# Minibinder mutants against a Streptomyces sugar kinase

Target, a sugar kinase from Streptomyces: MALLIGIPAGYLAISAEQSRSSGRDKEAESSVTGLRDSWPSKMKRRVFEVPIPARSREVAYFETSNWKSSRLYVRFTTTGAGLDTFLDDIGTSRSELAPGDITVADRDAATVDWTFPAHRDWAGTTHRQDRPRPTRDITVDLTDPAAPRVYVVSTATP

Starting minibinder: QSLAEQIGYTYVQYSLLAYYFELKAADGDDADDALGNPAQDAIDDAAYMKRMNELKIELEILMKELAKQLQ

In silico complex, binder last:
């Protein structure tokens, strides 16, 4: 029971939609800067197809929903081998990461207060799939190849 | 929240749970989730099924309300 009922961030996004005419939407979405410093549930990892590698560190997530779609934002730090495993598991590869490409859109980055300073070694890809499977926007900080930091926005549109 | 938006949101939430169970049926139970607990997973899955059925009923109610508004 706890995992779906315990998604207050998704509820906040819906409340923000309902409150848009009242002006409280921005304040509720400002609390979104509080990415949850924990692993998303097994169900969310499967449904949004974000198989976070074992032994990943600094795992944080946030989920939003609206009337068309749901998004899972995930950040984690892993190893070089962990990154390879993650990309393989979702159906892409290290070679598909385009150097310099920041695939997390500005709107998504703003939602979770992510920044992508130019001096870091970024690479990214977008992996699209047929409905109902999610599209994943993947941006990786490769400045330290032994400890890559992965930023994922997974969008499910049923 | 408009009726159309309520219907949309309810459908999205229902669809995520329906997809989860489709994945389970295709793959079986996940092998070796280091964070997994089979007894807790079974409890969680029962709760997901109950929630999915509640959303289905809610969607039916909303669709009837929409039909009344379109008369």
């Amino acid at each position: 029971m706890a995992l779906l009922i315990g998604i207050p961030a998704g509820y906040l996004a819906i409340s923000a939609e309902q409150s848009r005419s009242s002006g409280r939407d921005k304040e509720a979405e400002s609390s979104v800067t509080g990415l949850r410093d924990s692993w998303p549930s097994k169900m969310k990892r499967r449904v949004f197809e974000v198989p976070i590698p074992a032994r990943s560190r600094e795992v944080a997530y946030f989920e939003t929903s609206n009337w068309k779609s749901s998004r899972l934002y995930v950040r984690f730090t892993t190893t070089g081998a962990g990154l390879d495993t993650f990309l393989d598991d979702i159906g892409t590869s290290r070679s598909e990461l385009a150097p310099g490409d920041i695939t997390v859109a500005d709107r998504d980055a703003a939602t979770v207060d992510w920044t992508f300073p130019a001096h870091r070694d970024w690479a990214g890809t977008t992996h699209r799939q047929d409905r109902p499977r999610p599209t994943r926007d993947i941006t990786v900080d490769l400045t330290d190849p032994a400890a890559p930091r992965v930023y994922v926005v997974s969008t499910a549109t049923p | 929240q408009s009726l159309a938006e309520q219907i949309g949101y309810t459908y999205v939430q229902y669809s995520l749970l329906a997809y989860y169970f489709e994945l389970k049926a295709a793959d079986g139970d996940d092998a070796d989730d280091a964070l997994g607990n089979p007894a807790q997973d079974a409890i969680d899955d029962a709760a997901y099924m109950k929630r999915m059925n509640e959303l289905k009923i809610e969607l039916e109610i909303l669709m009837k309300e929409l039909a009344k508004q379109l008369q």

All structures and binding effects here come from computation, not measurement.

## Mutant 1

Swap in L17→A + L23→F + D27→N + D30→A and the binder ends up weaker in prediction than the starting design, the first reference. Binder D27 and D30 both form salt bridges with target R46, which their neutral replacements cannot do. F23 still lies against R46 but loses the backbone hydrogen bond. Leaving this arginine without its acidic partners probably contributes to the loss.

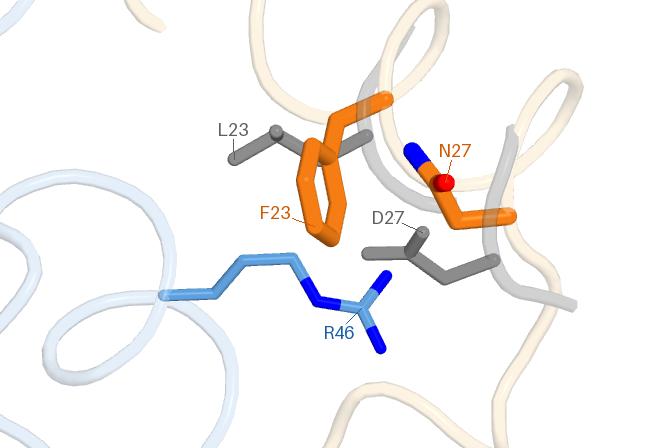
L23→F and D27→N near target R46, with old side chains gray, new ones orange and target residues blue. Each close-up shows one of several predicted models, with close polar atoms joined by dashes; a bond that most other predictions lack is treated as absent in the text.

## Mutant 2

Under L17→Q + Y20→K + D30→Q + L35→F, predicted affinity moves sharply downward, and no reliable pose emerges. In the reference, binder Y20 covers target M43 and V47, D30 pairs with R46, and L35 rests on W39. Putting lysine on a hydrophobic patch while removing a nearby acid is a plausible cause.

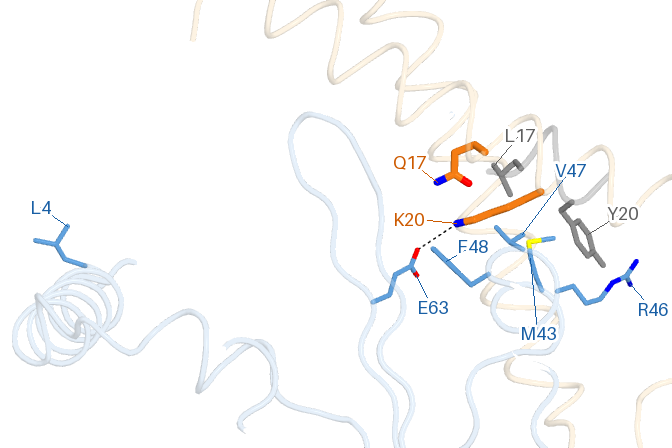
Y20→K and L17→Q with target M43, R46, V47 and F48.

## Mutant 3

E5→Q + V12→Y + Y20→F + D33→Q likely makes the binder much looser than the reference, and its placement becomes uncertain. Binder V12 fits against target K68, S69 and P158, where tyrosine may be too large. The mutant also gives up Y20's hydroxyl and the charge that pairs D33 with target R45.

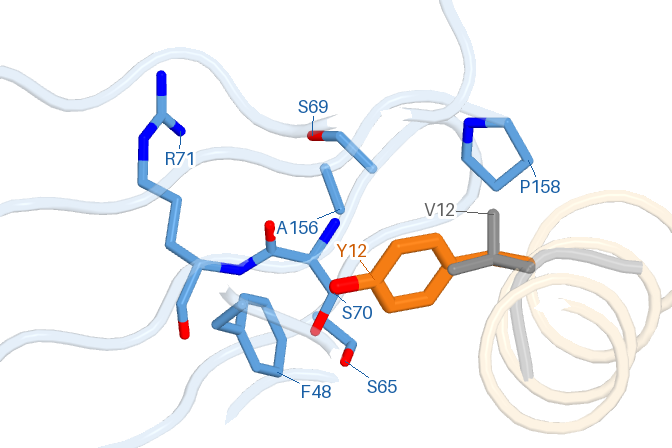
V12→Y overlaid on the reference pose, among target S65, S69, S70 and P158.

## Mutant 4

Mutant Q1→D + Y9→W + L16→F + L17→V, modelled against the target: a large loss in affinity. The binder docks differently. Its W9 leaves target S65 for W67, K68 and P158, F16 adds S70 and A156, and D1 pairs with K68. The larger rings may force this rearrangement, and the new contacts do not compensate.

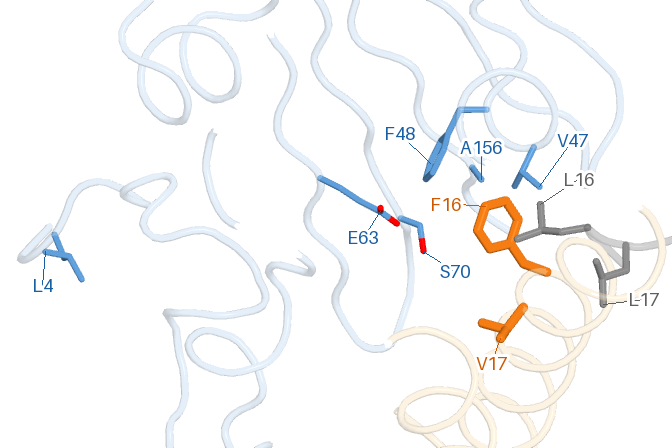
L16→F and L17→V with target V47, F48, S70 and A156.

## Mutant 5

For the Y48→D mutant, predicted affinity rises. Binder Y48, in the second helix, lies against target M43, whereas aspartate only grazes it. Binder A4 gains contact with target Y11, while L16 leaves F48 and D41 loses its salt bridge to K42. The ring appears dispensable, though the contacts do not explain the gain. This mutant becomes the reference.

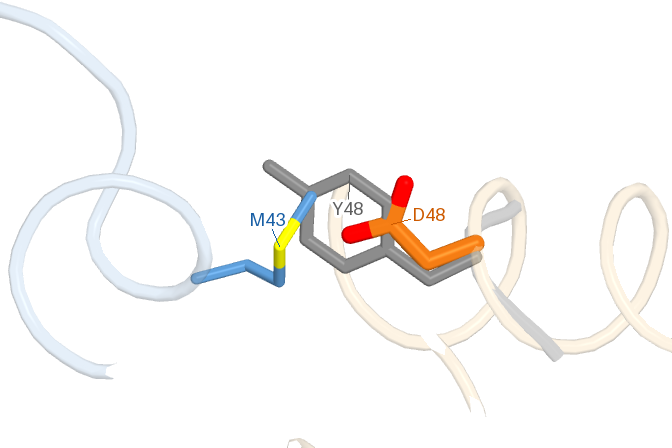
Y48→D beside target M43.

## Mutant 6

Swap in L16→T + L23→Q + D48→T + L66→K and the modelled binder ends up far weaker. Three leucines become polar. Binder T16 keeps target V47 but loses P158, Q23 has no stable partner, and K66 gives up target Y11 as the pose shifts. Reduced hydrophobic burial may account for this.

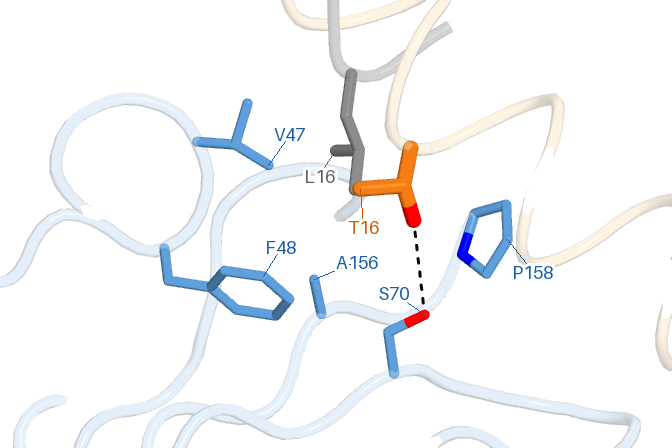
L16→T with target V47, F48 and P158.

## Mutant 7

Under A4→V + E5→A + L16→A + G28→L, computed affinity moves steeply downward. The binder shifts, losing the contacts of A4 with target Y11 and S15 and the hydrogen bond from E5 to S22. A16 hardly reaches target V47, suggesting that a methyl group cannot fill the space leucine occupies.

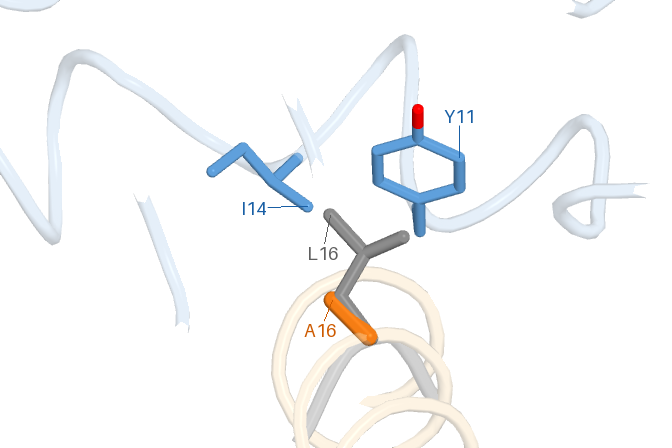
L16→A, with target Y11 and I14 drawn.

## Mutant 8

I7→V + Y20→L + D32→E + M63→H likely makes the binder much looser, with no dependable pose. Binder Y20 spans target M43, R46 and V47 in the reference, a surface leucine may cover poorly. Every mutant lacking Y20 so far has an uncertain pose, though each carries other replacements too.

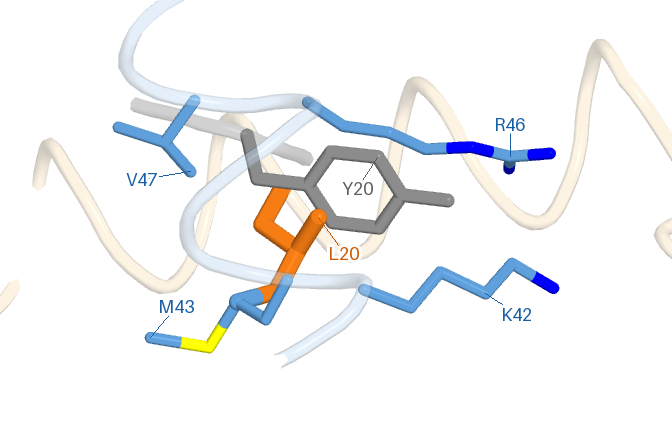
Y20→L with target K42, M43, R46 and V47.

## Mutant 9

Mutant A4→I + Y19→R + M52→Y + M63→L, modelled against the target: essentially no change in affinity. Binder R19 keeps tyrosine's contacts with target V47 and P132, presumably through its long aliphatic stem, but approaches the like-charged R133. The shifted binder loses contacts with target Y11 and S22, perhaps offset by L16 reaching F48 and S70. Mutant 5 remains the reference.

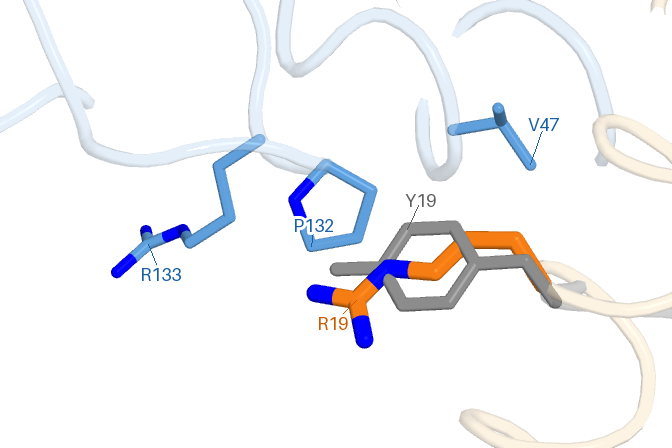
Y19→R near target V47, P132 and R133.

## Mutant 10

For the E5→S + Y9→W + Y19→W + M63→L mutant, predicted affinity stays about level. Binder W9 retains target S65 and N66, and W19 retains V47 and P132, so both sites seem able to hold a larger ring here. The pose shifts and S5 lacks glutamate's hydrogen bond to target S22, at little net cost.

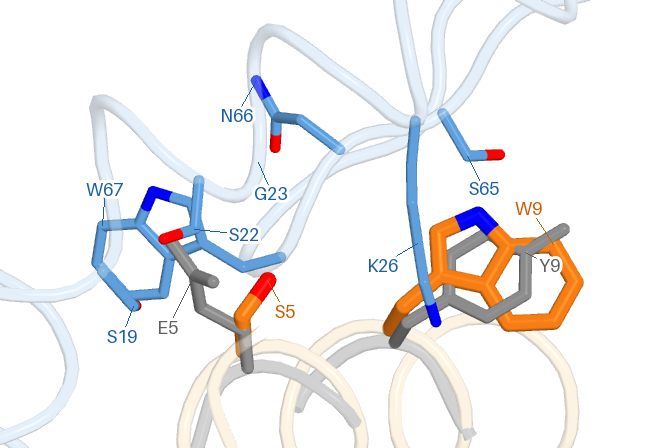
Y9→W and E5→S with target S22, K26, S65, N66 and W67.

## Mutant 11

Swap in Y9→F + Y19→F + L35→A + D41→P and the binder is predicted to end up much weaker. In a shifted pose, binder F9 trades target K26 for W67, F19 loses V47, A35 loses W39, and P41 loses K42. The loop's lost hold on W39 and a proline in the second helix are both plausible causes.

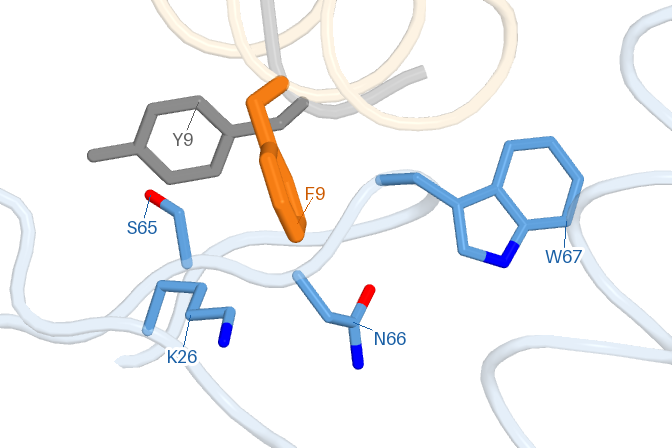
Y9→F with target K26, S65, N66 and W67.

## Mutant 12

Under L17→P alone, predicted affinity moves downward. Binder L17 lies against target M43, which proline only brushes. Proline also lacks the amide hydrogen that sustains a helix. In this background it may disturb the first helix, whose A4 and E5 lose target Y11 and S22 as the pose shifts.

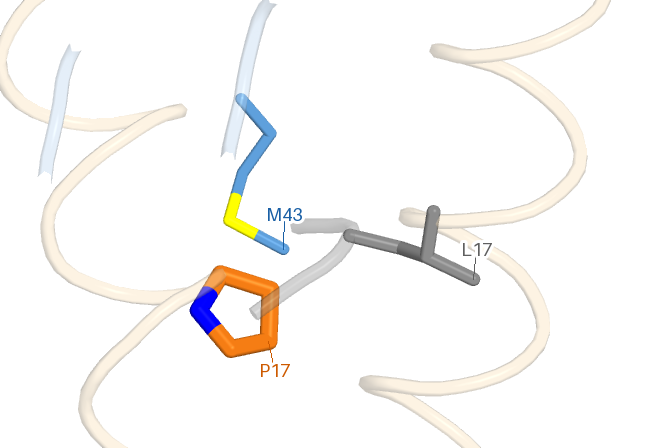
L17→P beside target M43.

## Mutant 13

Q1→A + Y19→A + E22→V + D48→Q likely makes the binder far looser. Binder A19 no longer reaches target V47 or P132, and A1 loses a hydrogen bond to K26. Q48 makes fuller contact with target M43 in the shifted pose, without rescuing the mutant. Position 19 may need a long side chain.

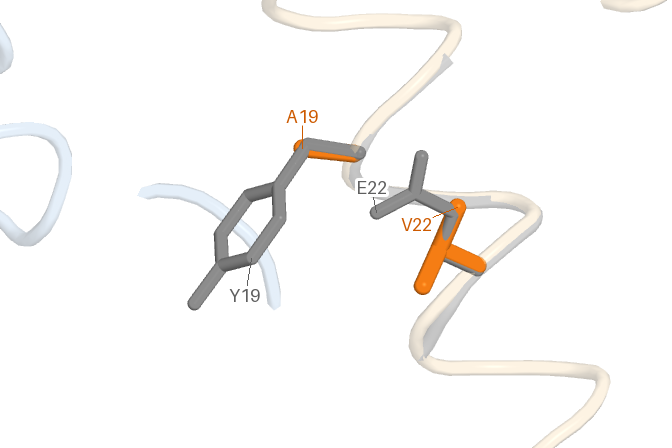
Y19→A and E22→V, with no target residue near enough to draw.

## Mutant 14

Mutant L17→P + Y19→R + D27→E + A31→P, modelled against the target: a gain in affinity. Binder E27 preserves the salt bridge to target R46, R19 touches P132 despite nearby R133, and P31 has no lasting contact. The pose shifts, bringing binder L16 onto target F48 and S70, and binder Y11 onto P158.

L17→P alone is unfavorable, so its companions seem to outweigh or alter its effect. The longer acid or a stiffer loop could help, but neither is tested separately. All four replacements enter the new reference.

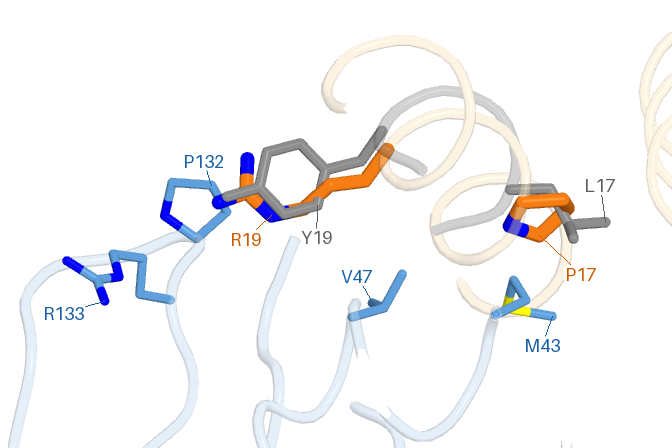
Y19→R and L17→P with target M43, V47, P132 and R133.

## Mutant 15

For the G8→T + Y11→L + R19→D + Q40→N mutant, computed affinity falls sharply and the pose is unresolved. Aspartate might be expected to suit target R133, but it lacks the stem that binder R19 lays on P132. Binder Y11's ring against P158 also goes, and T8 may crowd target W67.

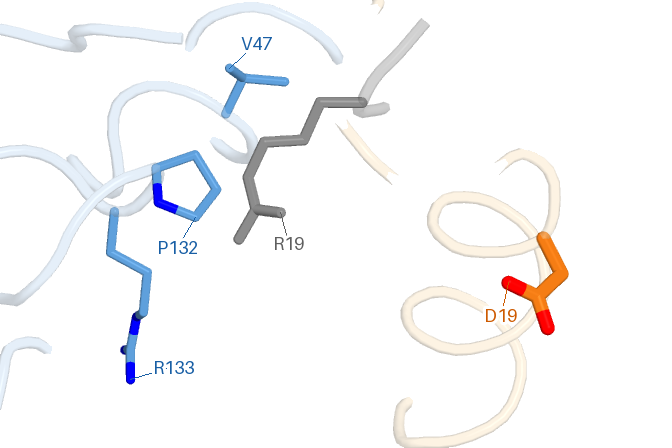
R19→D overlaid on the reference pose, near target V47, P132 and R133.

## Mutant 16

Swap in A4→I + Y9→L + A34→P + A39→E and the binder ends up stronger in prediction. With a shift in pose, binder L9 keeps tyrosine's contacts with target S65, N66 and W67, while I4 and E39 have no steady partners. P34 newly settles against target W39 and A54 and may also stiffen the loop, an appealing but untested explanation. All four replacements carry forward into the reference.

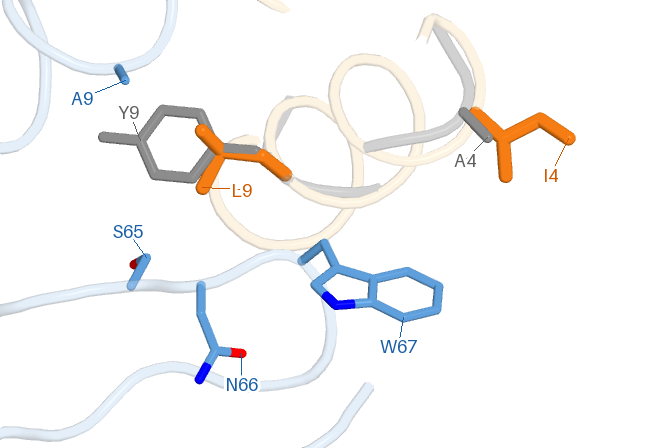
Y9→L and A4→I with target A9, S65, N66 and W67.

## Mutant 17

Under P17→L + Q40→N + D44→E + D48→N, predicted affinity hardly moves. Binder L17 regains target M43, and E44 hydrogen-bonds to S41 and the K42 backbone. However, N48 loosens from M43, and the shift takes binder L9 and V12 off target W67. These effects may cancel, and the reference stands.

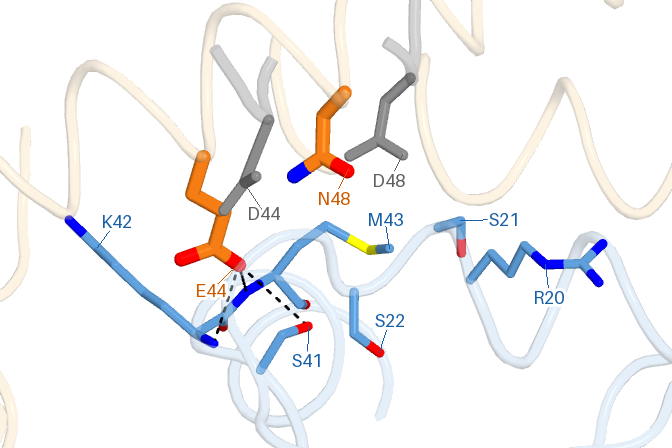
D44→E and D48→N near target S41, K42 and M43.

## Mutant 18

L16→K + P17→L + R19→Y + L35→T likely makes the binder looser. In a shifted pose, binder K16 forms a salt bridge with target E63, Y19 regains V47, and T35 hydrogen-bonds to R45. Burying lysine against V47 and F48 may cost more than these additions return. Binder D29 also loses its salt bridge to target K42.

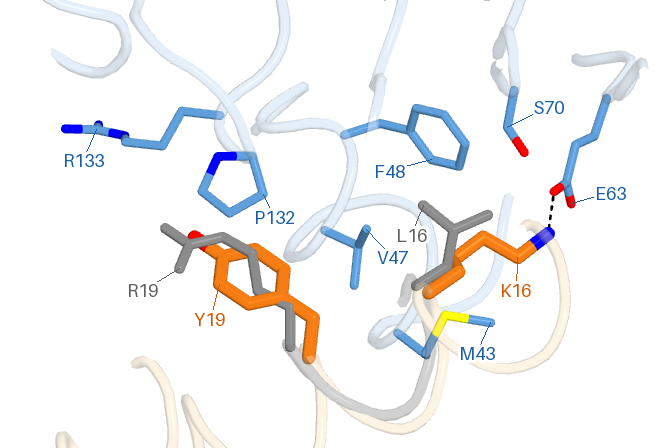
L16→K and R19→Y with target V47, F48, E63 and P132.

## Mutant 19

Mutant Q40→L, modelled against the target: no appreciable change in affinity. The pose shifts, but neither side chain at this position in the binder's second helix makes steady target contact, which probably explains the indifference. The reference is kept.

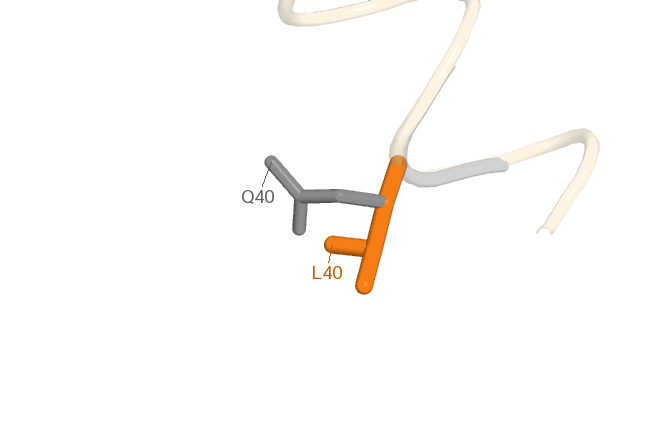
Q40→L, with no target residue close enough to show.

## What the predictions favor

Mutant 16 is the best design overall, with a confidently modelled interface and far better predicted binding than the start.

Final sequence: QSLIEQIGLTYVQYSLPARYFELKAAEGDDPDDPLGNPEQDAIDDAADMKRMNELKIELEILMKELAKQLQ

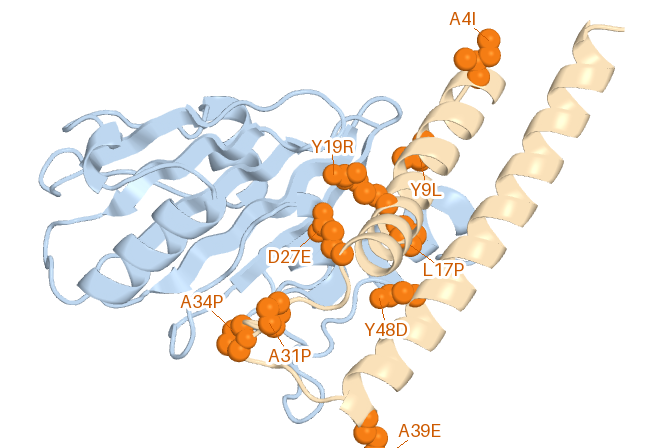
The final complex, with the target pale blue, the binder pale orange and side chains that differ from the start as orange spheres.

Most replacements come in groups, so preferences at single positions are inferences. Along the binder's first helix, the predictions favor a largely hydrophobic face: leucine or tyrosine at 9 against target S65 to W67, Y11 against P158, compact V12 against W67 to S70, L16 against F48 and S70, and Y20 against M43 and R46. Position 19 suits a long or large side chain that reaches target P132, such as arginine, tyrosine or tryptophan.

The target's basic patch favors acids, with binder E27 pairing with R46, D29 and D41 with K42, and D33 with R45. In the binder's loop, P34 and L35 supply nonpolar cover for target W39. At binder position 48, aspartate is preferred to tyrosine, the only gain traced to a single replacement.

The predictions argue against replacing binder L16 or Y20, enlarging V12, shortening position 19 or 35, and neutralizing the acids facing target R45 and R46. Proline at 17 is unfavorable alone, although the final design carries it, and extra contacts do not by themselves ensure tighter predicted binding.